Interviewer: The target is the flagellar assembly factor FliW, from unclassified Acidobacteriota: MIQSSAIDGVVTFPEGLPGFEAHRRFVLVASPDMAPFTVMQGVTDEAPSFVAVDPRVVDQGYPTTLDRIDLARLAAHEREPLLWLAIVAAHEDGRATANLRAPVVINPGTMRGIQIIAVDSPYRVDHPLPVD

The starting design is a 72-residue minibinder: MSKKKKIFKVAKKYLKSEKSKGKKDIRYLLLALKVLIAMVPEEKLEDFEVPKKFKNKKELKKFFKKLKKYFF

This is the structural model for those sequences.
Amino acid sequence: MIQSSAIDGVVTFPEGLPGFEAHRRFVLVASPDMAPFTVMQGVTDEAPSFVAVDPRVVDQGYPTTLDRIDLARLAAHEREPLLWLAIVAAHEDGRATANLRAPVVINPGTMRGIQIIAVDSPYRVDHPLPVD
Amino acid sequence: MSKKKKIFKVAKKYLKSEKSKGKKDIRYLLLALKVLIAMVPEEKLEDFEVPKKFKNKKELKKFFKKLKKYFF
Repeated sequence: MIQSSAIDGVVTFPEGLPGFEAHRRFVLVASPDMAPFTVMQGVTDEAPSFVAVDPRVVDQGYPTTLDRIDLARLAAHEREPLLWLAIVAAHEDGRATANLRAPVVINPGTMRGIQIIAVDSPYRVDHPLPVD
Repeated sequence: MSKKKKIFKVAKKYLKSEKSKGKKDIRYLLLALKVLIAMVPEEKLEDFEVPKKFKNKKELKKFFKKLKKYFF
């Protein structure tokens, strides 16, 4: 299991994140106190913060395979280990949700990241937490 | 005030009083804790007594370990 602390430095999202295209550089912040969550913190002025979790924590069967186009976007070789994150949100009504339809994928070997928006995915942008 | 809001308020008050952490570290921890608290089903919170304050970091960590056991 790759620990979040093994990703030191700035992850570059060359295409940005949808809705936040001006924010292309993020650091990943994790600690035992925050487990299992990671914070994705943008490094520029007024940059967003996102709380995220490995989508397999939410759904054991979550697919973590990429096509060749997405591997190329990450400058990743086939079977290179990648970090998968689902952005989670706490809502004003006291609910929590995870965006399983648009995972963030990071290649720690190249320090590049993308957010995948799967048009034909069976997953929701607002998957309820807790599951069950 | 809901139990979830009370828990977060008490935890936030303790963390802001802790001088060994920087403001950015406290902010990140609070973001993660807000999600963790939101994940607890309301019926599970009926069994928890919410402390009026946390006396130290150990007490806070024990409380959130209990919350995590309902999900992980």

How does it sit?

Designer: The binder's helix 2 lies across a largely hydrophobic face, placing Y28, A32, V35 and L36 against target residues including V29, M34, F37, V39 and V51. Helix 4 and the tail reach the target's D33, P36 and P130. All structures and binding effects here are computed predictions, not laboratory measurements.

Interviewer: The first round mutates the binder with L31->F/V35->A/F72->Y. What do those residues touch?

Designer: L31 grazes the target's S49 and V51, V35 rests on F37, V51 and V88, and the tail's F72 meets P36 and V57. The mutations are predicted to diminish binding sharply. No reliable pose emerges, perhaps because shrinking V35 leaves a hollow while the larger residues crowd their neighbours.

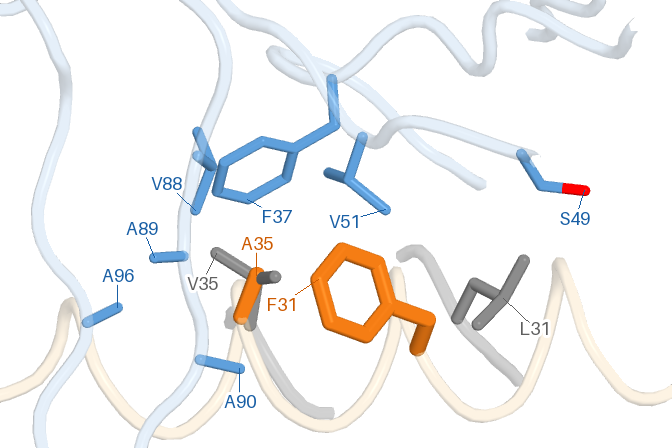
V35->A and L31->F near the target's F37, V51 and V88, with old side chains gray, new ones orange and target residues blue. These views use one predicted model apiece and draw its polar contacts as dashes; the discussion ignores those that don't recur across predictions.

Interviewer: What about Y28->V/L29->E?

Designer: Y28 covers the target's V29, V39 and Q41, and L29 touches D33. This is expected to be a much weaker binder, with no dependable placement. Glutamate beside the acidic D33 may be repelled.

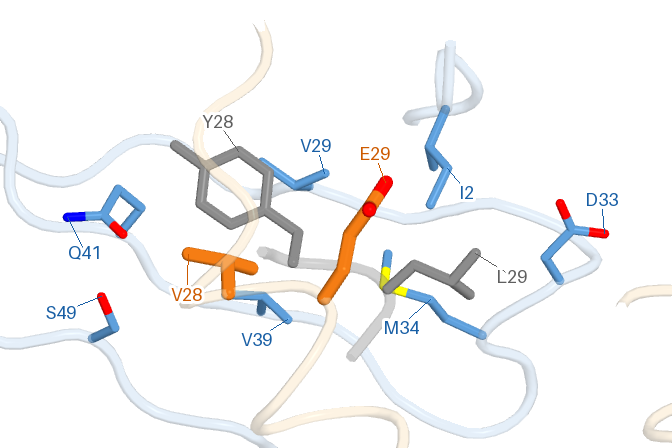
Y28->V and L29->E beside the target's V29, D33 and V39.

Interviewer: And Y28->F/A32->I/V35->L?

Designer: Alongside Y28 and V35, this alters A32, which sits on the target's M34 and F37. The set is predicted to diminish binding greatly, leaving the pose uncertain. Enlarging two side chains while keeping a ring at 28 may overfill the interface.

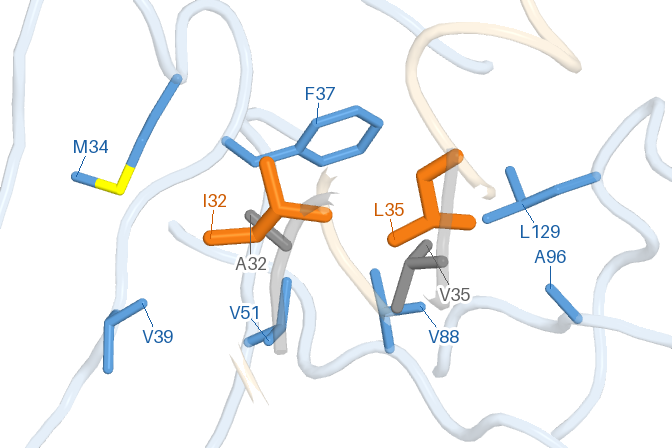
V35->L and A32->I near the target's M34, F37 and V51.

Interviewer: How does K4->E/Y28->F/L36->A fare?

Designer: K4, in helix 1, hydrogen-bonds to the target's G94 backbone, Y28 lies on its V29 patch, and L36 leans on F37. A far weaker binder is expected. F28 keeps the tyrosine's partners, but E4 and A36 hardly reach theirs, and the binder's R27 loses its bond to S49. Those losses probably outweigh new packing by the binder's F64 and F72.

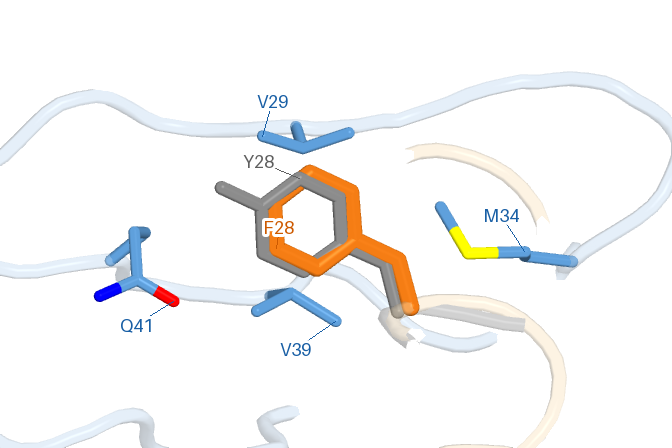
Y28->F against the target's V29, V39 and Q41.

Interviewer: Next is Y28->A/A32->I.

Designer: Y28 spans the target's V29, V39 and Q41, with A32 a turn away on M34 and F37. The pair is predicted to boost binding and becomes the baseline. A28 touches V29, M34 and V39, while I32 adds V39 to its partners. The binder's K21 gains a salt bridge to D33, its K24 backbone bonds to Q41, and its D25 meets M34, though K4 and R27 each lose a hydrogen bond. Removing the ring may let the helix settle as isoleucine fills the adjacent space.

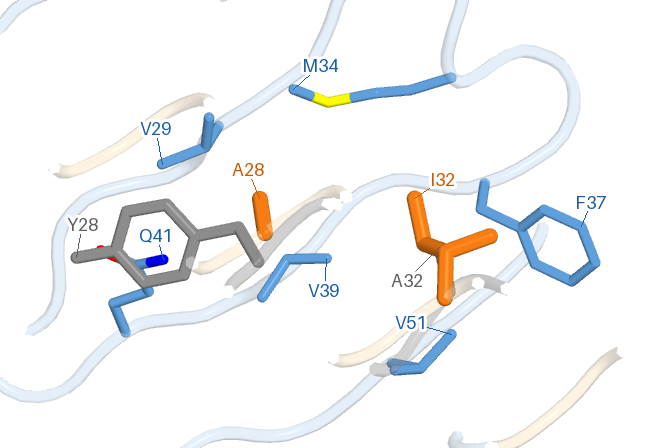
Y28->A and A32->I among the target's V29, M34, F37 and V39.

Interviewer: From there, what does R27->K/L31->Y do?

Designer: R27 hydrogen-bonds to the target's S49, and L31 skims V39, S49 and V51. The variant is expected to be a much weaker binder. Y31 presses on S49, K27 only brushes it, and the binder's D25 leaves M34. The ring may be too bulky beside this strand.

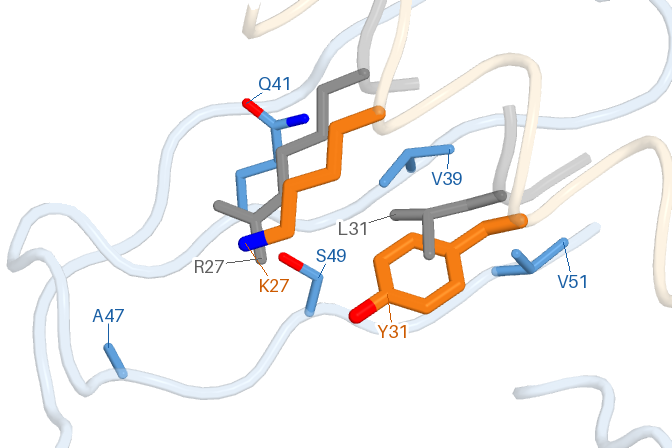
L31->Y and R27->K near the target's Q41, S49 and V51.

Interviewer: And A28->Q/F72->D?

Designer: A28 nestles against the target's V29, M34 and V39, and F72 against P36 and V57. These mutations are predicted to diminish binding severely. The binder shifts, Q28 keeps only V39, D72 has no lasting partner, and the K21 salt bridge goes. Both patches probably suit nonpolar side chains better.

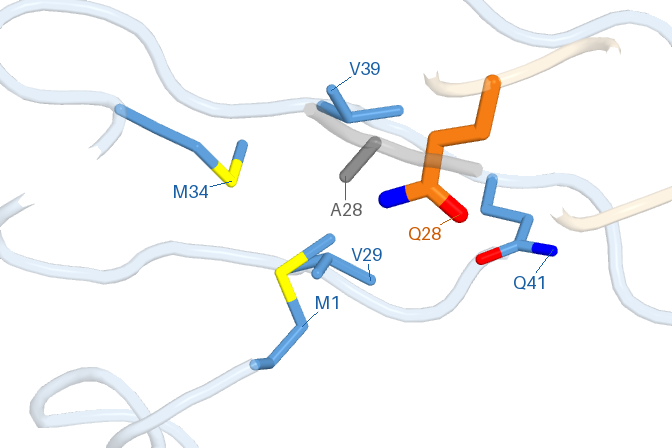
A28->Q beside the target's V29, M34 and V39.

Interviewer: What happens with R27->D/A28->M?

Designer: R27 supplies the bond to the target's S49, and A28 fits against its V29, M34 and V39. A weaker binder is expected. The pose moves, D27 loses touch, and M28 retains V29 and V39 but not M34. Methionine suits a greasy surface, but its length may displace the helix.

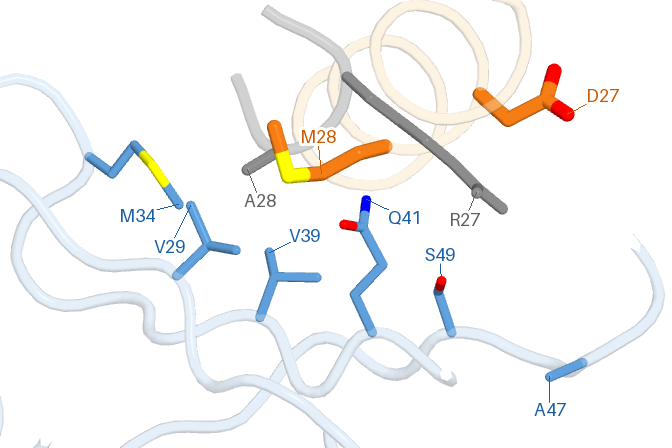
A28->M and R27->D near the target's V29, V39 and S49.

Interviewer: Then I32->L/F71->L?

Designer: I32 contacts the target's M34, F37 and V39. F71, in helix 4, touches P36, F37, V53, V57 and L129, and bonds backbone to backbone with V131. The pair is predicted to diminish binding heavily, and no convincing pose forms. Both positions stay hydrophobic, so shape probably matters.

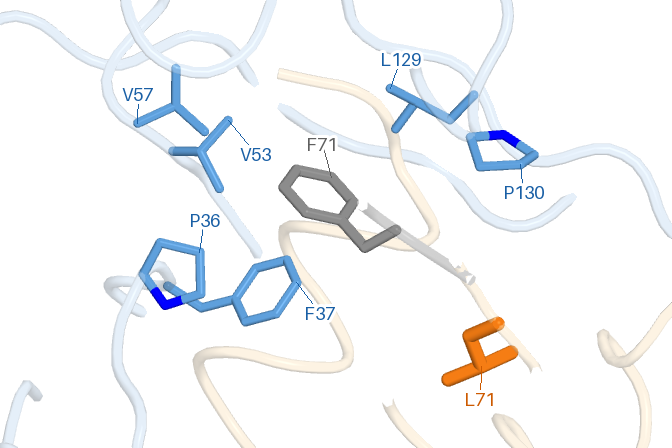
F71->L, laid onto the earlier pose, near the target's P36, F37 and L129.

Interviewer: How about D25->I/A28->K/V35->L?

Designer: D25 lies on the target's M34, A28 on the V29 patch, and V35 on V51. This is expected to be a far weaker binder. The pose shifts, I25 loses contact, K28 reaches S49 and V51, and L35 moves to F37 and L129. A long, charged residue at 28 may force that relocation.

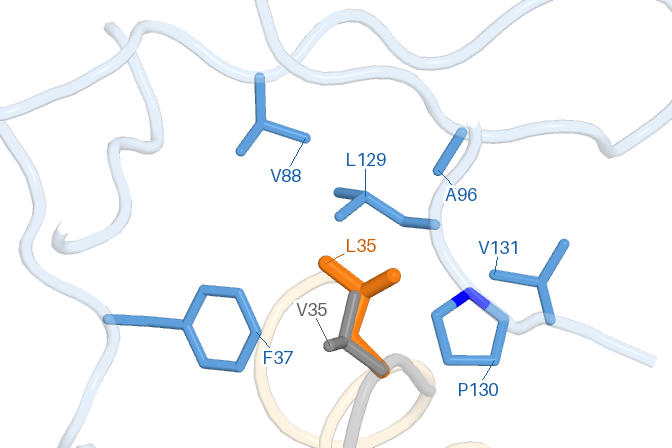
V35->L, with the old binder laid onto the new pose, near the target's F37 and L129.

Interviewer: What comes of K34->H/V35->F/K68->L?

Designer: K34 grazes the target's A90, V35 meets V51, and K68, in helix 4, hydrogen-bonds to the backbone of D33 and A35. Together they are predicted to diminish binding greatly, with no trustworthy pose. Leucine's side chain cannot make those bonds, and phenylalanine may be oversized at 35.

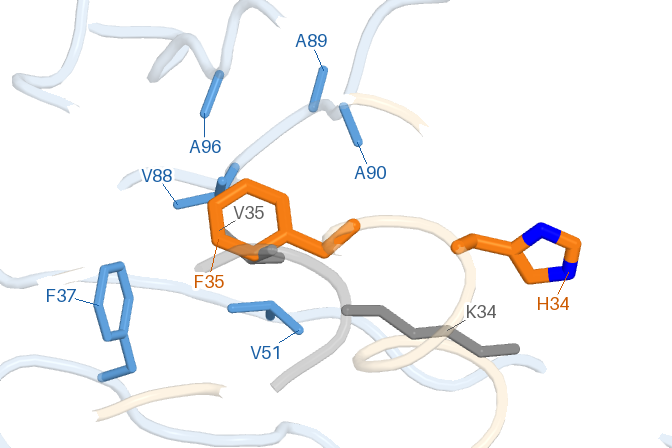
V35->F and K34->H near the target's V51, V88 and A90.

Interviewer: And D25->G/A28->M/K68->Y?

Designer: D25 and A28 share the target's M34, while K68 holds the backbone of that stretch. A much weaker binder is expected, and its position is unresolved. Glycine may loosen the helix, methionine may crowd it, and tyrosine is a poor mimic of lysine's flexible, charged tip.

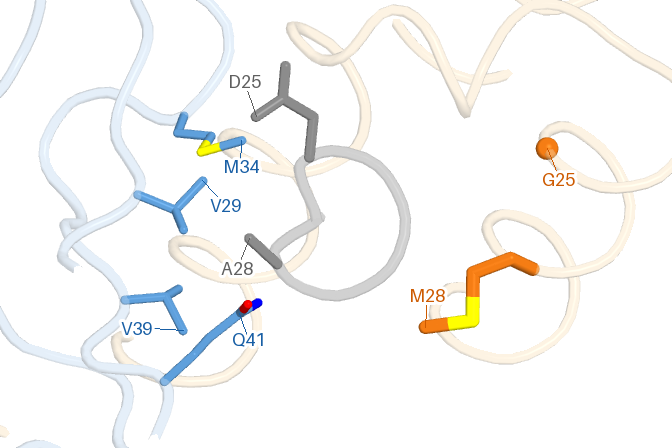
A28->M and D25->G, laid onto the earlier pose, near the target's V29, M34 and V39.

Interviewer: What about R27->E/L36->N?

Designer: R27 bonds to the target's S49, and L36 rests on F37. The mutations are predicted to diminish binding sharply. Neither replacement holds a contact, and the binder slides, with its K24 reaching the backbone of T44 and A47. Asparagine is probably too polar to cover F37.

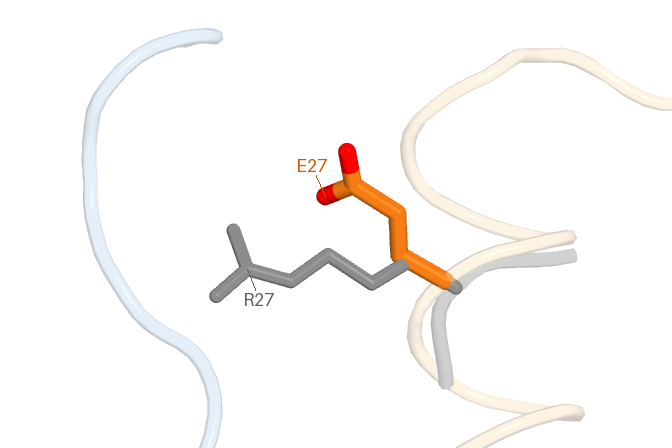
R27->E, with the old binder laid onto the new pose and no target residue close enough to draw.

Interviewer: Next comes D25->E/R27->L/A28->M.

Designer: D25 and A28 touch the target's M34, and R27 its S49. This is expected to be a far weaker binder. E25 and L27 find no stable partners, M28 misses M34, and the binder's K21 and K24 lose their polar contacts. Again, bulk at 28 may prop up this end of the helix.

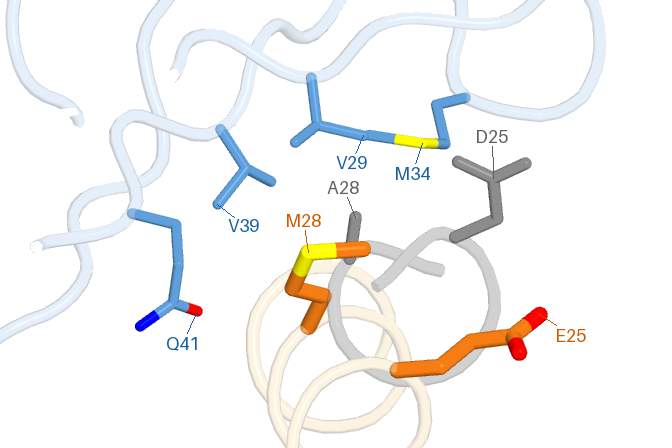
A28->M and D25->E beside the target's V29, M34 and V39.

Interviewer: How does R27->K/M39->A do?

Designer: R27 bonds to the target's S49, and M39, further along helix 2, sits on A96. The pair is predicted to boost binding, making it the new baseline. K27 preserves the S49 bond, A39 just skims A96 and P130, and the binder's F71 gives up P36 and V53. These contacts don't explain the gain. Lysine can evidently serve at 27, which casts suspicion on L31->Y in the earlier pairing.

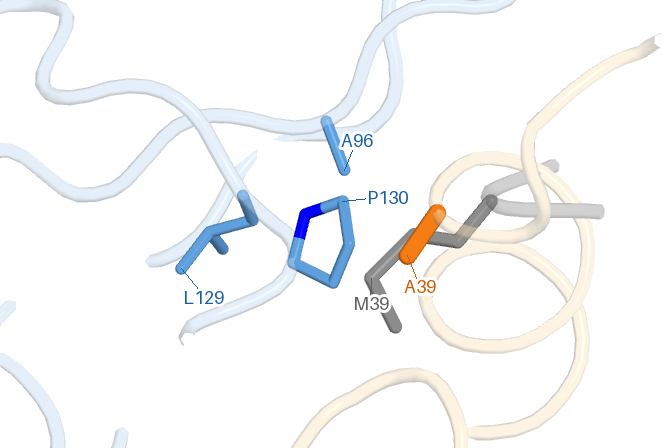
M39->A near the target's A96, L129 and P130.

Interviewer: And D25->L/V35->L?

Designer: D25 meets the target's M34, and V35 its V51 and V88. A much weaker binder is expected. The pose changes, taking L25 to V39 and L35 to F37, A96 and L129, while the binder's K21, K24 and K27 lose their former bonds. A hydrophobe at 25 may favor a different seating.

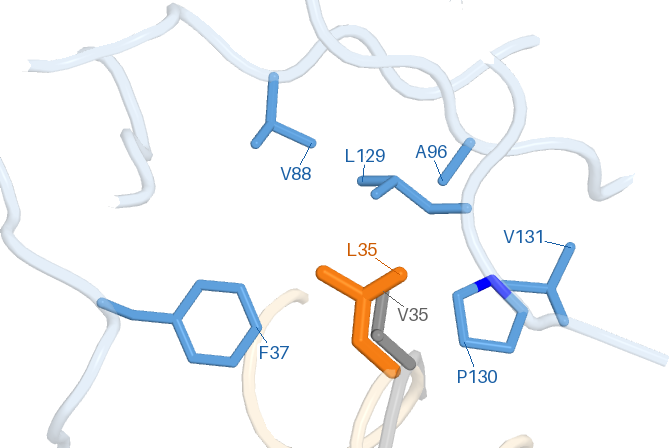
V35->L, with the old binder laid onto the new pose, near the target's F37, A96 and L129.

Interviewer: What about V10->Q/V35->L/F64->L?

Designer: V35 sits on the target's V51 and V88, while V10 in helix 1 and F64 in helix 4 have no regular target contact. This is expected to be a stronger binder, and it becomes the baseline. L35 keeps both partners and adds A89, Q10 stays clear, and L64 brushes D33. The binder's L31 and I32 now pack against V51, although K27 loses its S49 bond. Leucine may fill this site well when the helix stays seated, but it also appears in poorer variants, so its companions may matter.

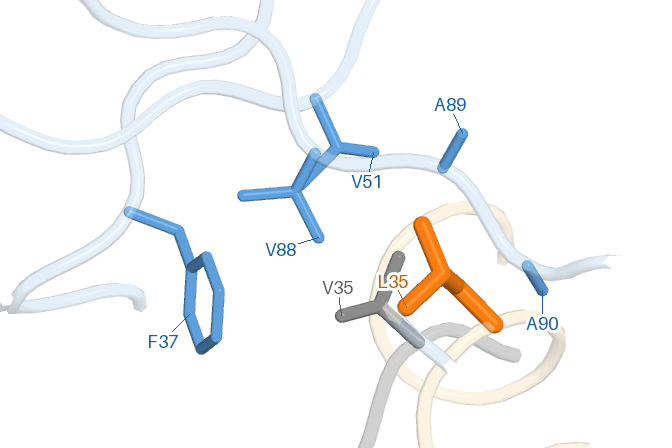
V35->L among the target's V51, V88 and A89.

Interviewer: Then A39->G/K61->Y/F71->L?

Designer: A39 touches the target's A96, K61 forms a salt bridge with D33, and F71 lies on L129 and P130 while bonding to the V131 backbone. The set is predicted to diminish binding. G39 makes only glancing contact, Y61 trades the salt bridge for a hydrogen bond and packing, and L71 keeps just L129. A looser hold on the target's tail is one plausible cause.

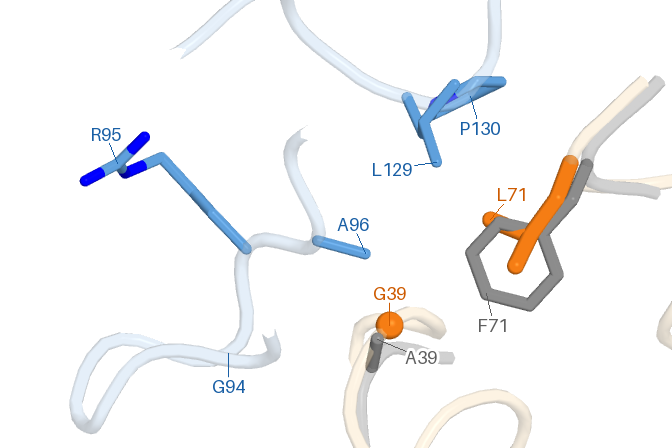
F71->L and A39->G near the target's A96, L129 and P130.

Interviewer: And L36->M/Y70->N?

Designer: L36 leans on the target's F37, and Y70, in helix 4, on P130. A far weaker binder is expected, with no credible pose. Asparagine lacks a ring to lay against proline, and methionine may fit F37 less snugly.

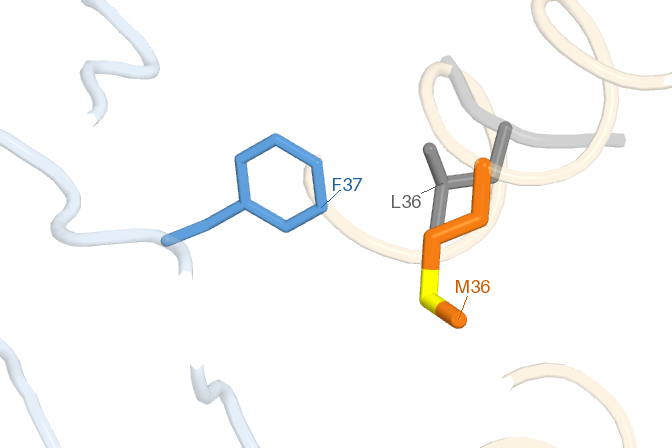
L36->M beside the target's F37.

Interviewer: Which design comes out best?

Designer: The one carrying V10->Q/R27->K/Y28->A/A32->I/V35->L/M39->A/F64->L. It is expected to be a much stronger binder than the start, and its modelled interface is confident. Its sequence is: MSKKKKIFKQAKKYLKSEKSKGKKDIKALLLILKLLIAAVPEEKLEDFEVPKKFKNKKELKKFLKKLKKYFF

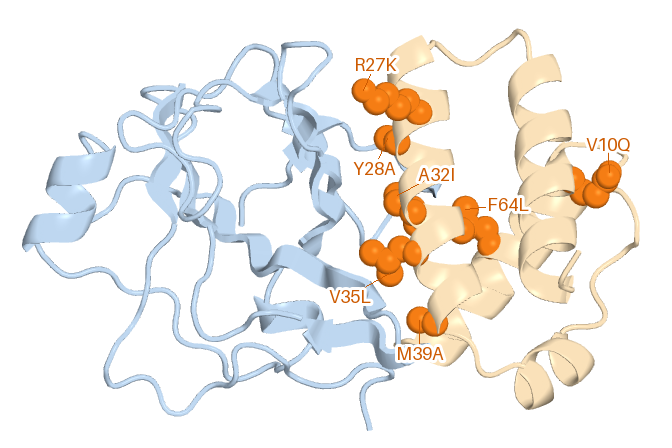
The final complex, with the target pale blue, the binder pale orange and side chains that differ from the start as orange spheres.

Interviewer: So what does this target want from a binder?

Designer: The predictions favor a closely fitted hydrophobic helix. That means small alanines at binder positions 28 and 39, isoleucine at 32 against the target's M34, F37, V39 and V51, and leucines at 31, 35 and 36 covering V51, V88 and F37. The binder's aromatic Y70, F71 and F72 hold the target's L129 to V131 stretch and P36. At the rim, its K21 and K61 pair with the target's D33, and K68 bonds to nearby backbone.

The predictions disfavor long side chains at binder position 28, rings at 31 or 35, acids at 27 or 29, and replacing D25, L36, K68 or the terminal aromatics. Since every round combines mutations, these preferences are inferences that depend on the surrounding residues.